Interviewer: What chemical problem does this site pose?

Designer: The target, a peptidase C39 family protein from Chloroflexota, presents mostly loops, with exposed backbone, nonpolar patches and a few charges. A binder has to fit that uneven surface while satisfying the polar groups it buries. All structures and binding changes here are computed, and none is confirmed by measurement.

Interviewer: The target sequence is MPTWLPVPHLKQLADGYCLPACVQMVLAFWGIKQGQTEIARQLQTIPGAGTPGSRLRLLASSTLNVTYQEAELVDLQAALAAGVPPIVLVHTAELPYWQMSFAHAVVLVGLDAETAVLHDPAWDTAAVRVPLSDFLLAWDEMVNLCALIQKK

The starting binder, a 72-residue minibinder, is NKNRILSKEEALKIMKKKFAKYGFLSDVKDEEKKEKIYEKIYEALLEEYAEDGKVTEDNIDKLVKDWSQVLR

The two are predicted to dock like this:
Amino acid sequence: MPTWLPVPHLKQLADGYCLPACVQMVLAFWGIKQGQTEIARQLQTIPGAGTPGSRLRLLASSTLNVTYQEAELVDLQAALAAGVPPIVLVHTAELPYWQMSFAHAVVLVGLDAETAVLHDPAWDTAAVRVPLSDFLLAWDEMVNLCALIQKK
Amino acid sequence: NKNRILSKEEALKIMKKKFAKYGFLSDVKDEEKKEKIYEKIYEALLEEYAEDGKVTEDNIDKLVKDWSQVLR
Repeated sequence: MPTWLPVPHLKQLADGYCLPACVQMVLAFWGIKQGQTEIARQLQTIPGAGTPGSRLRLLASSTLNVTYQEAELVDLQAALAAGVPPIVLVHTAELPYWQMSFAHAVVLVGLDAETAVLHDPAWDTAAVRVPLSDFLLAWDEMVNLCALIQKK
Repeated sequence: NKNRILSKEEALKIMKKKFAKYGFLSDVKDEEKKEKIYEKIYEALLEEYAEDGKVTEDNIDKLVKDWSQVLR
């Protein structure tokens, strides 16, 4: 049976807010309650345009470890096994539930040999299940970039 | 050459041309909305990439590299 991390699903406030929403979900998972608008300000999000993934590094502090780098599937498996939900960059063209094509961020909450389970901030529905092959292609289009945010 | 100091008008023109090569905002049909987004990106250029408020093509290149795969 697939298992996943109990990450709260939170929807993005507007176009361009996928990355602040993913951060909000992960912070909430760690028991840190922070508004999405404040997170967007910290990331220097431009409404309507979005957020470059590298802005995630701005969140690092005395209380948060943040990594943002290329990874491999084994790294995602290890993060989930350690109880750390990755933020992963995906190109929506490769995801079966999307009809539009752009660079996007989602939270990976579960993973097994056949399936990835995603919290997509653009959708109201939590825990969207996609074939692992589709996820890997979508992630590869974004150079396998992922971020890990952990409490120190 | 890439170190020449640019006016705002010059910088916006160059920035839009470079961003267009990546298809940036090609899904945005409202030209007024597009212009407002570029104005905000220009503010980011001044605050984060320019030195002493001096905008150059080199600054624009760094900004375009960071923003070419912006997450939406």

Each candidate is compared with the template, the best design so far. What does binder Leu71 to Val do?

Designer: Leu71, in the binder's tail, touches target Leu19, Leu89, Ala103 and His104 and makes a backbone hydrogen bond with Thr51. The candidate is a far better predicted binder and becomes the template. Valine keeps those contacts and adds target Cys18 and Ala105, so the shorter side chain probably seats more comfortably.

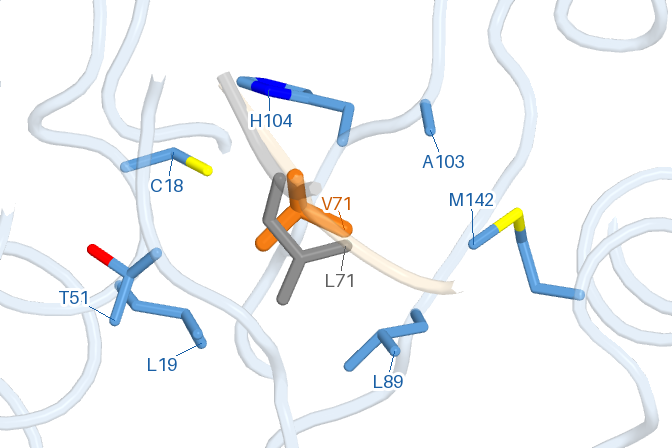
Binder Leu71 to Val near target Cys18, Leu19, Leu89 and His104, with the old side chain gray, the new one orange and target residues blue. The close-ups each come from a single predicted structure, whose polar contacts are dashed; only those that persist from model to model count as bonds in the text.

Interviewer: And Trp67 to Tyr, in the binder's third helix?

Designer: Trp67 lies against target Ile46, Ala49, Gly50 and Pro52. Predicted binding is about the same, so the template stays. Tyrosine keeps only Ile46 and Pro52, suggesting those are the contacts that matter.

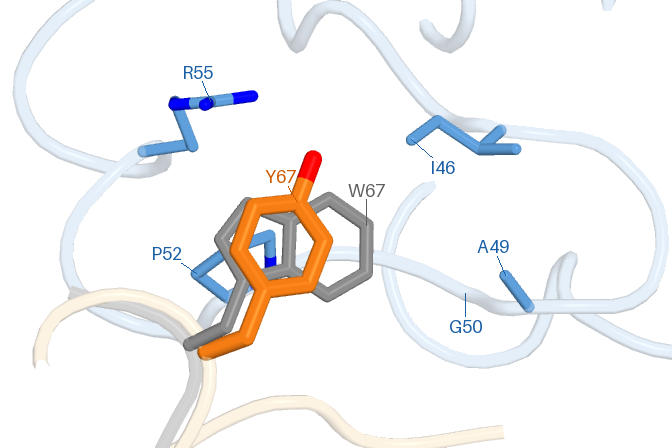
Binder Trp67 to Tyr near target Ile46, Ala49, Gly50 and Pro52.

Interviewer: What about Arg72 to Thr?

Designer: This terminal residue touches target Ala49 and Phe102, and its backbone hydrogen-bonds to Gln12 and Ala103. Threonine makes a much poorer predicted binder. The complex cannot be modelled reliably, so any explanation is tentative, but threonine may be too short.

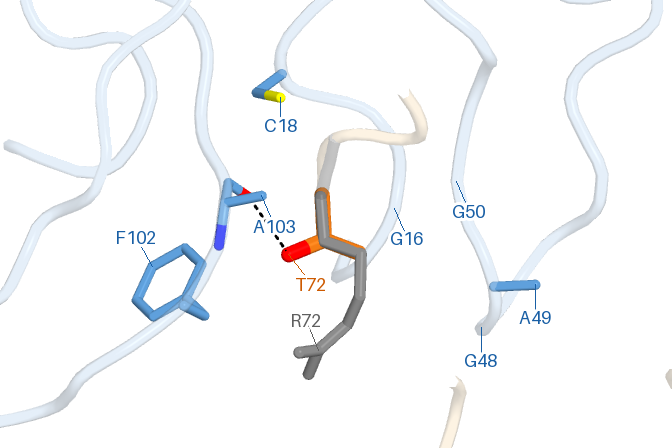
Binder Arg72 to Thr near target Ala49, Phe102 and Ala103.

Interviewer: Ile37 to Met?

Designer: Ile37, in the second helix, rests on target Gly48 and Ala49. The result is a far poorer predicted binder. Methionine loses Ala49, perhaps because a flexible chain covers this loop less snugly than a branched one.

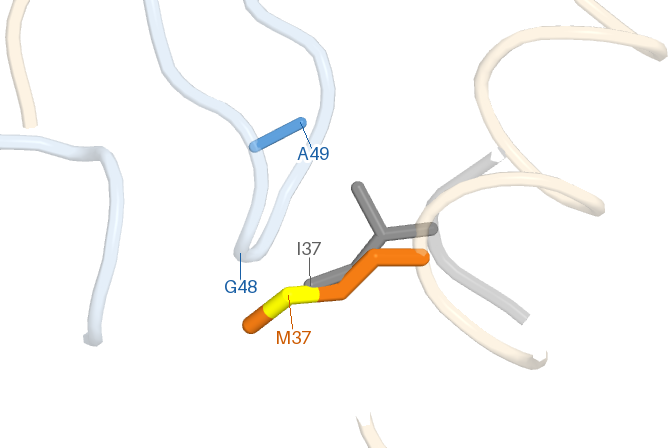
Binder Ile37 to Met near target Gly48 and Ala49.

Interviewer: How does Val71 to Ile fare?

Designer: Val71 fills the pocket lined by target Cys18, Leu19, Leu89 and Ala103 to Ala105. This candidate is a much poorer predicted binder, with no dependable placement. Since leucine also trails valine, the pocket seems to lack room for an extra carbon.

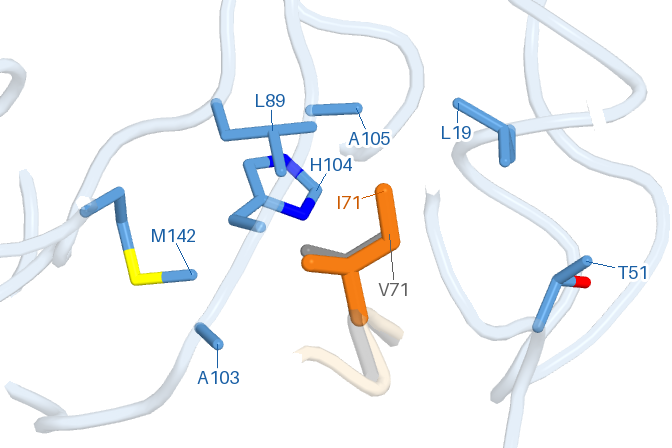
Binder Val71 to Ile near target Leu19, Leu89, Ala103 and His104.

Interviewer: And Arg72 to Leu?

Designer: Arg72 sits against target Ala49 and Phe102, its backbone held by Gln12 and Ala103. Leucine gives a far poorer predicted binder, and its position is uncertain. Nonpolar bulk apparently cannot replace arginine's reach or charge.

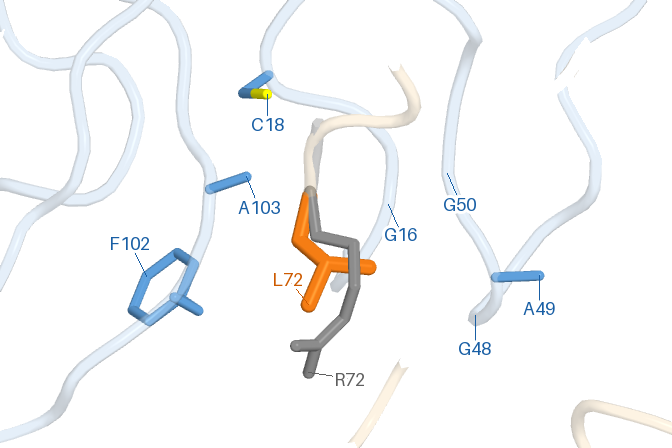
Binder Arg72 to Leu near target Ala49, Phe102 and Ala103.

Interviewer: What happens with Leu25 to Ala?

Designer: Leu25, in a binder loop, only grazes target Gly48. The candidate is a much poorer predicted binder. Alanine makes no lasting contact, and binder Arg72 leaves target Ala49 while gaining a backbone bond to Gly16. That hardly explains the drop; leucine may support the binder's own fold.

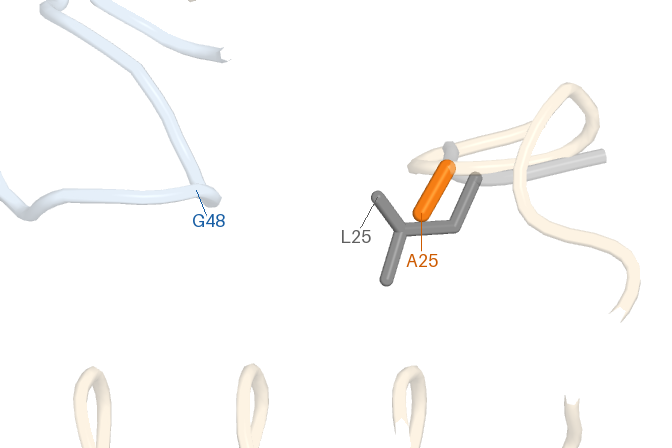
Binder Leu25 to Ala near target Gly48.

Interviewer: Ile60 to Val?

Designer: Ile60, in the third helix, has no persistent contact with the target. Predicted binding is essentially unchanged, and the template stands. Valine also stays clear of the interface.

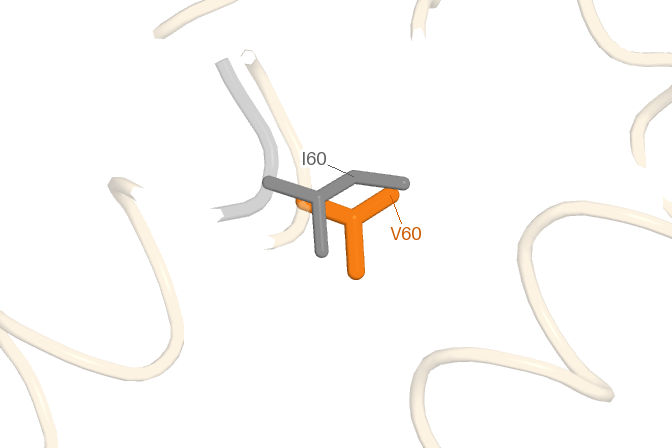
Binder Ile60 to Val, with no target residue close enough to draw.

Interviewer: What about Val70 to Ala?

Designer: Val70, in the tail, meets target Gly50, Thr51 and Pro52. Alanine makes a better predicted binder and is carried forward. It gives up Gly50, while binder Trp67 gains Thr51. Less bulk may let this segment settle closer.

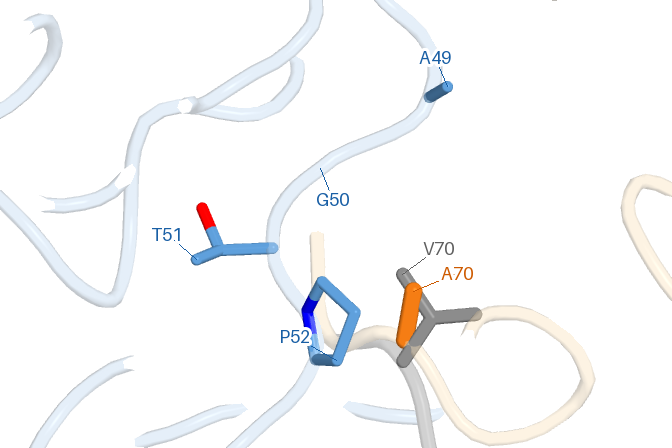
Binder Val70 to Ala near target Gly50, Thr51 and Pro52.

Interviewer: And Trp67 to Tyr on this template?

Designer: Trp67 now covers target Ile46 and Ala49 through Pro52. The candidate is a better predicted binder and becomes the template. Tyrosine keeps Ile46 and Pro52 and hydrogen-bonds to the backbone of target Gln44. Binder Asp66 replaces Glu48 in a salt bridge with target Arg55. The same substitution is neutral beside Val70, so Ala70 may let the hydroxyl reach its partner.

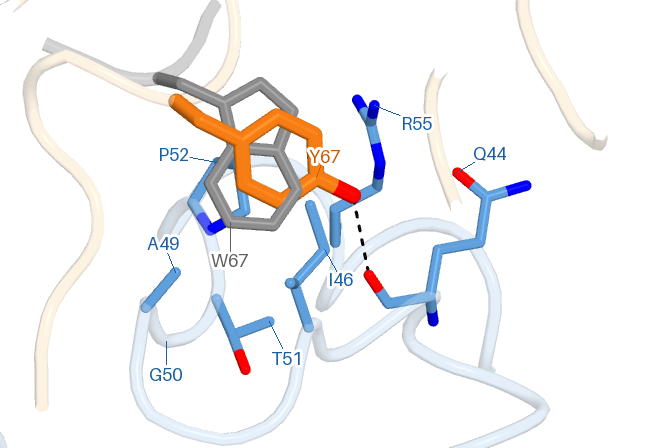
Binder Trp67 to Tyr near target Gln44, Ile46, Pro52 and Arg55.

Interviewer: Lys33 to Asn?

Designer: Lys33, in the second helix, forms a salt bridge with target Asp15. The candidate is a comparable predicted binder, so lysine stays. Asparagine loses the bridge, which presumably contributes little, as is common for charge pairs exposed to water.

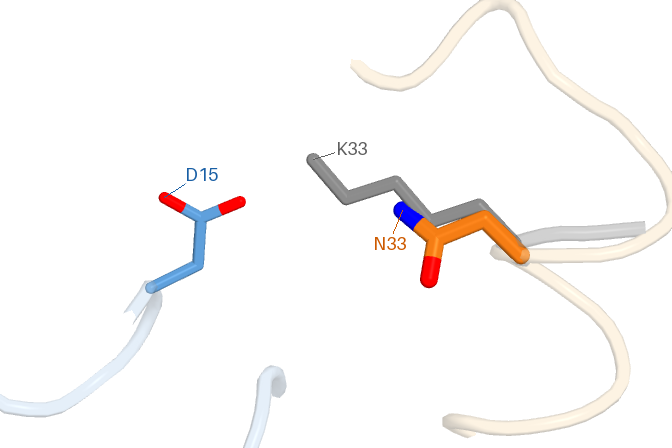
Binder Lys33 to Asn near target Asp15.

Interviewer: How about Tyr67 to Phe?

Designer: Tyr67 touches target Ile46 and Pro52 and bonds to the Gln44 backbone. Phenylalanine yields a poorer predicted binder. The ring keeps both nonpolar contacts and adds target Arg55, but the hydrogen bond is gone. Only the hydroxyl differs, which points to that bond being useful.

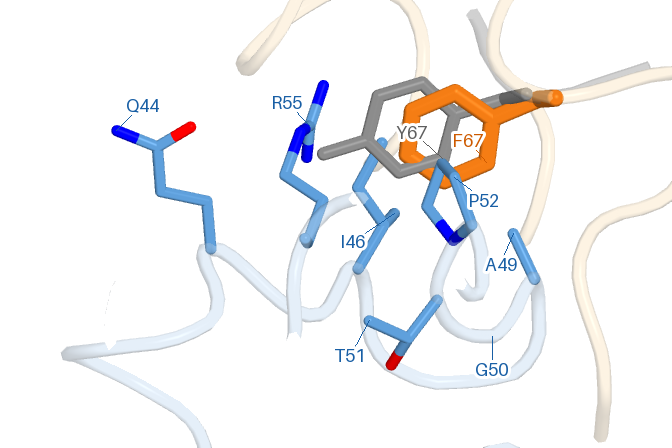
Binder Tyr67 to Phe near target Gln44, Ile46, Pro52 and Arg55.

Interviewer: And Asp27 to Ser?

Designer: Asp27, in a binder loop, leans against target Phe102. This is a poorer predicted binder. Serine merely brushes target Met100, Ser101 and Phe102, and contacts gained elsewhere evidently do not compensate. Aspartate's size or charge may steady this edge.

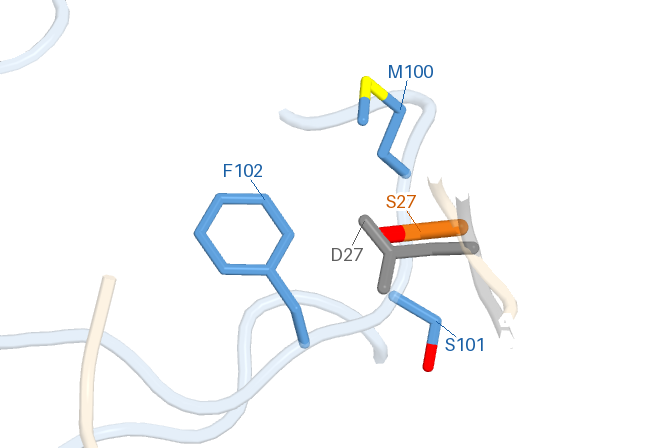
Binder Asp27 to Ser near target Met100, Ser101 and Phe102.

Interviewer: What does Ala70 to Thr do?

Designer: Ala70 currently nestles against target Gly50, Thr51 and Pro52. Threonine produces a far poorer predicted binder. It loses Pro52, binder Tyr67 loses its bond to target Gln44, and target Arg55 switches back to binder Glu48. Like valine, threonine branches near the backbone and probably crowds this spot.

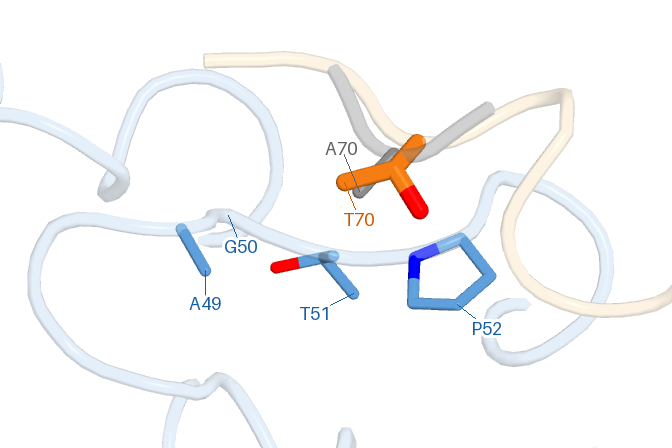
Binder Ala70 to Thr near target Gly50, Thr51 and Pro52.

Interviewer: Tyr67 to Asp?

Designer: Tyrosine links target Ile46 and Pro52 with the Gln44 backbone. The candidate is a much poorer predicted binder. Aspartate abandons all of them for a salt bridge with target Arg55, which loses binder Tyr49 and Asp66. A charge pair seems a poor trade for the ring.

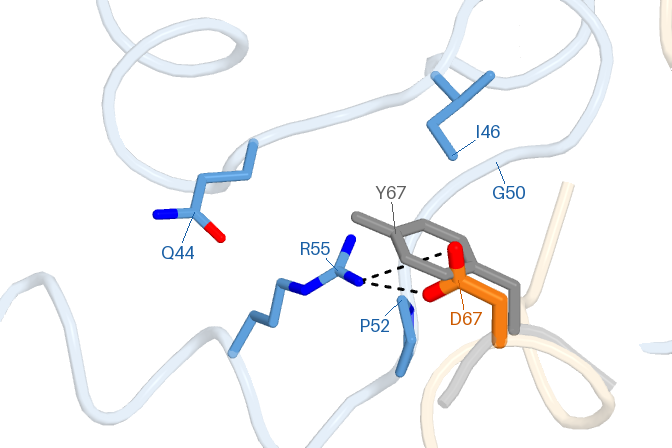
Binder Tyr67 to Asp near target Gln44, Ile46, Pro52 and Arg55.

Interviewer: What about Arg72 to Phe?

Designer: Here Arg72 touches target Gly16, Ala49 and Phe102, with backbone bonds to Gln12 and Ala103. The substitution gives a far poorer predicted binder. Phenylalanine keeps all those contacts, so they do not explain it, although binder Asp27 leaves target Phe102. Arginine's charge or flexible length may be what every replacement lacks.

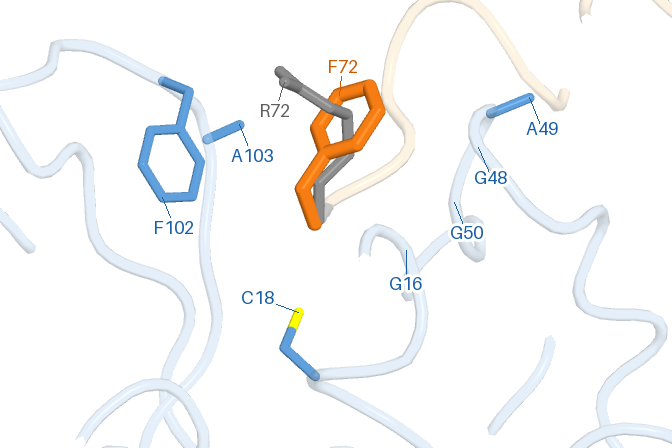
Binder Arg72 to Phe near target Gly16, Ala49, Phe102 and Ala103.

Interviewer: And Tyr67 to Ser?

Designer: Tyr67 has its ring on target Ile46 and Pro52 and its hydroxyl toward Gln44. Serine makes a much poorer predicted binder. It only skims target Ile46 and Ala49, and several other binder contacts fall away. A hydroxyl apparently needs the ring to carry it far enough.

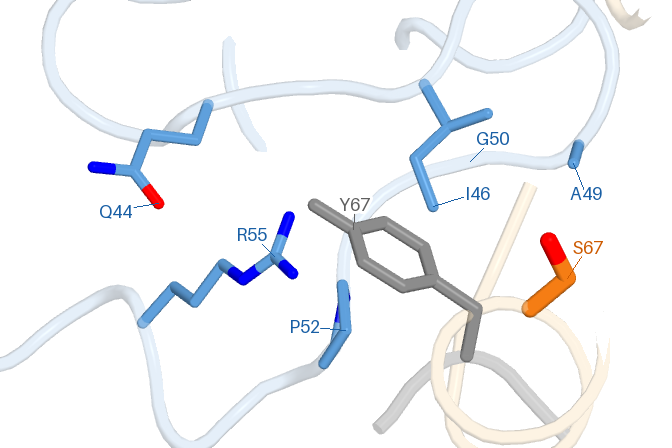
Binder Tyr67 to Ser near target Gln44, Ile46, Ala49 and Pro52.

Interviewer: Which design comes out best?

Designer: The one combining Leu71 to Val, Val70 to Ala and Trp67 to Tyr. It is a far better predicted binder than the start, with a confidently modelled interface.

Its sequence is NKNRILSKEEALKIMKKKFAKYGFLSDVKDEEKKEKIYEKIYEALLEEYAEDGKVTEDNIDKLVKDYSQAVR

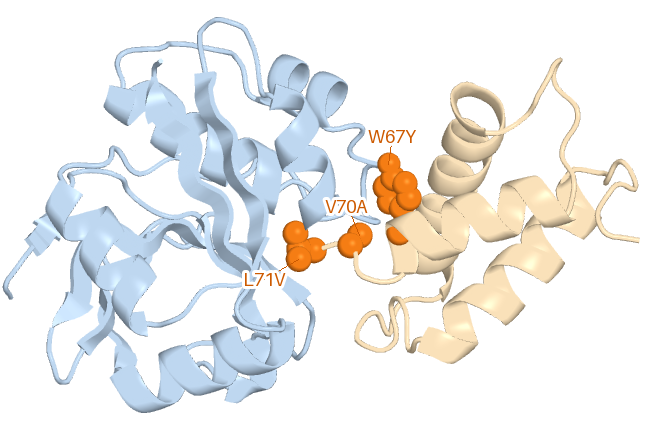
The final complex, with the target pale blue, the binder pale orange and side chains that differ from the start as orange spheres.

Interviewer: So what does this target want from a binder?

Designer: The predictions favor a closely fitted tail whose backbone bonds to target Gln12, Thr51 and Ala103. That means small Ala70 against target Gly50 to Pro52, compact Val71 in the pocket by Leu19 and Leu89, and Arg72 beside Phe102. Just before the tail, they favor Tyr67, with a ring for target Ile46 and Pro52 and a hydroxyl for the Gln44 backbone. Binder Leu25, Asp27 and Ile37 are worth keeping, while Lys33 and Ile60 tolerate the changes tried. The predictions argue against extra bulk at binder positions 70 and 71, losing the ring at 67, and swapping Arg72 for an uncharged residue.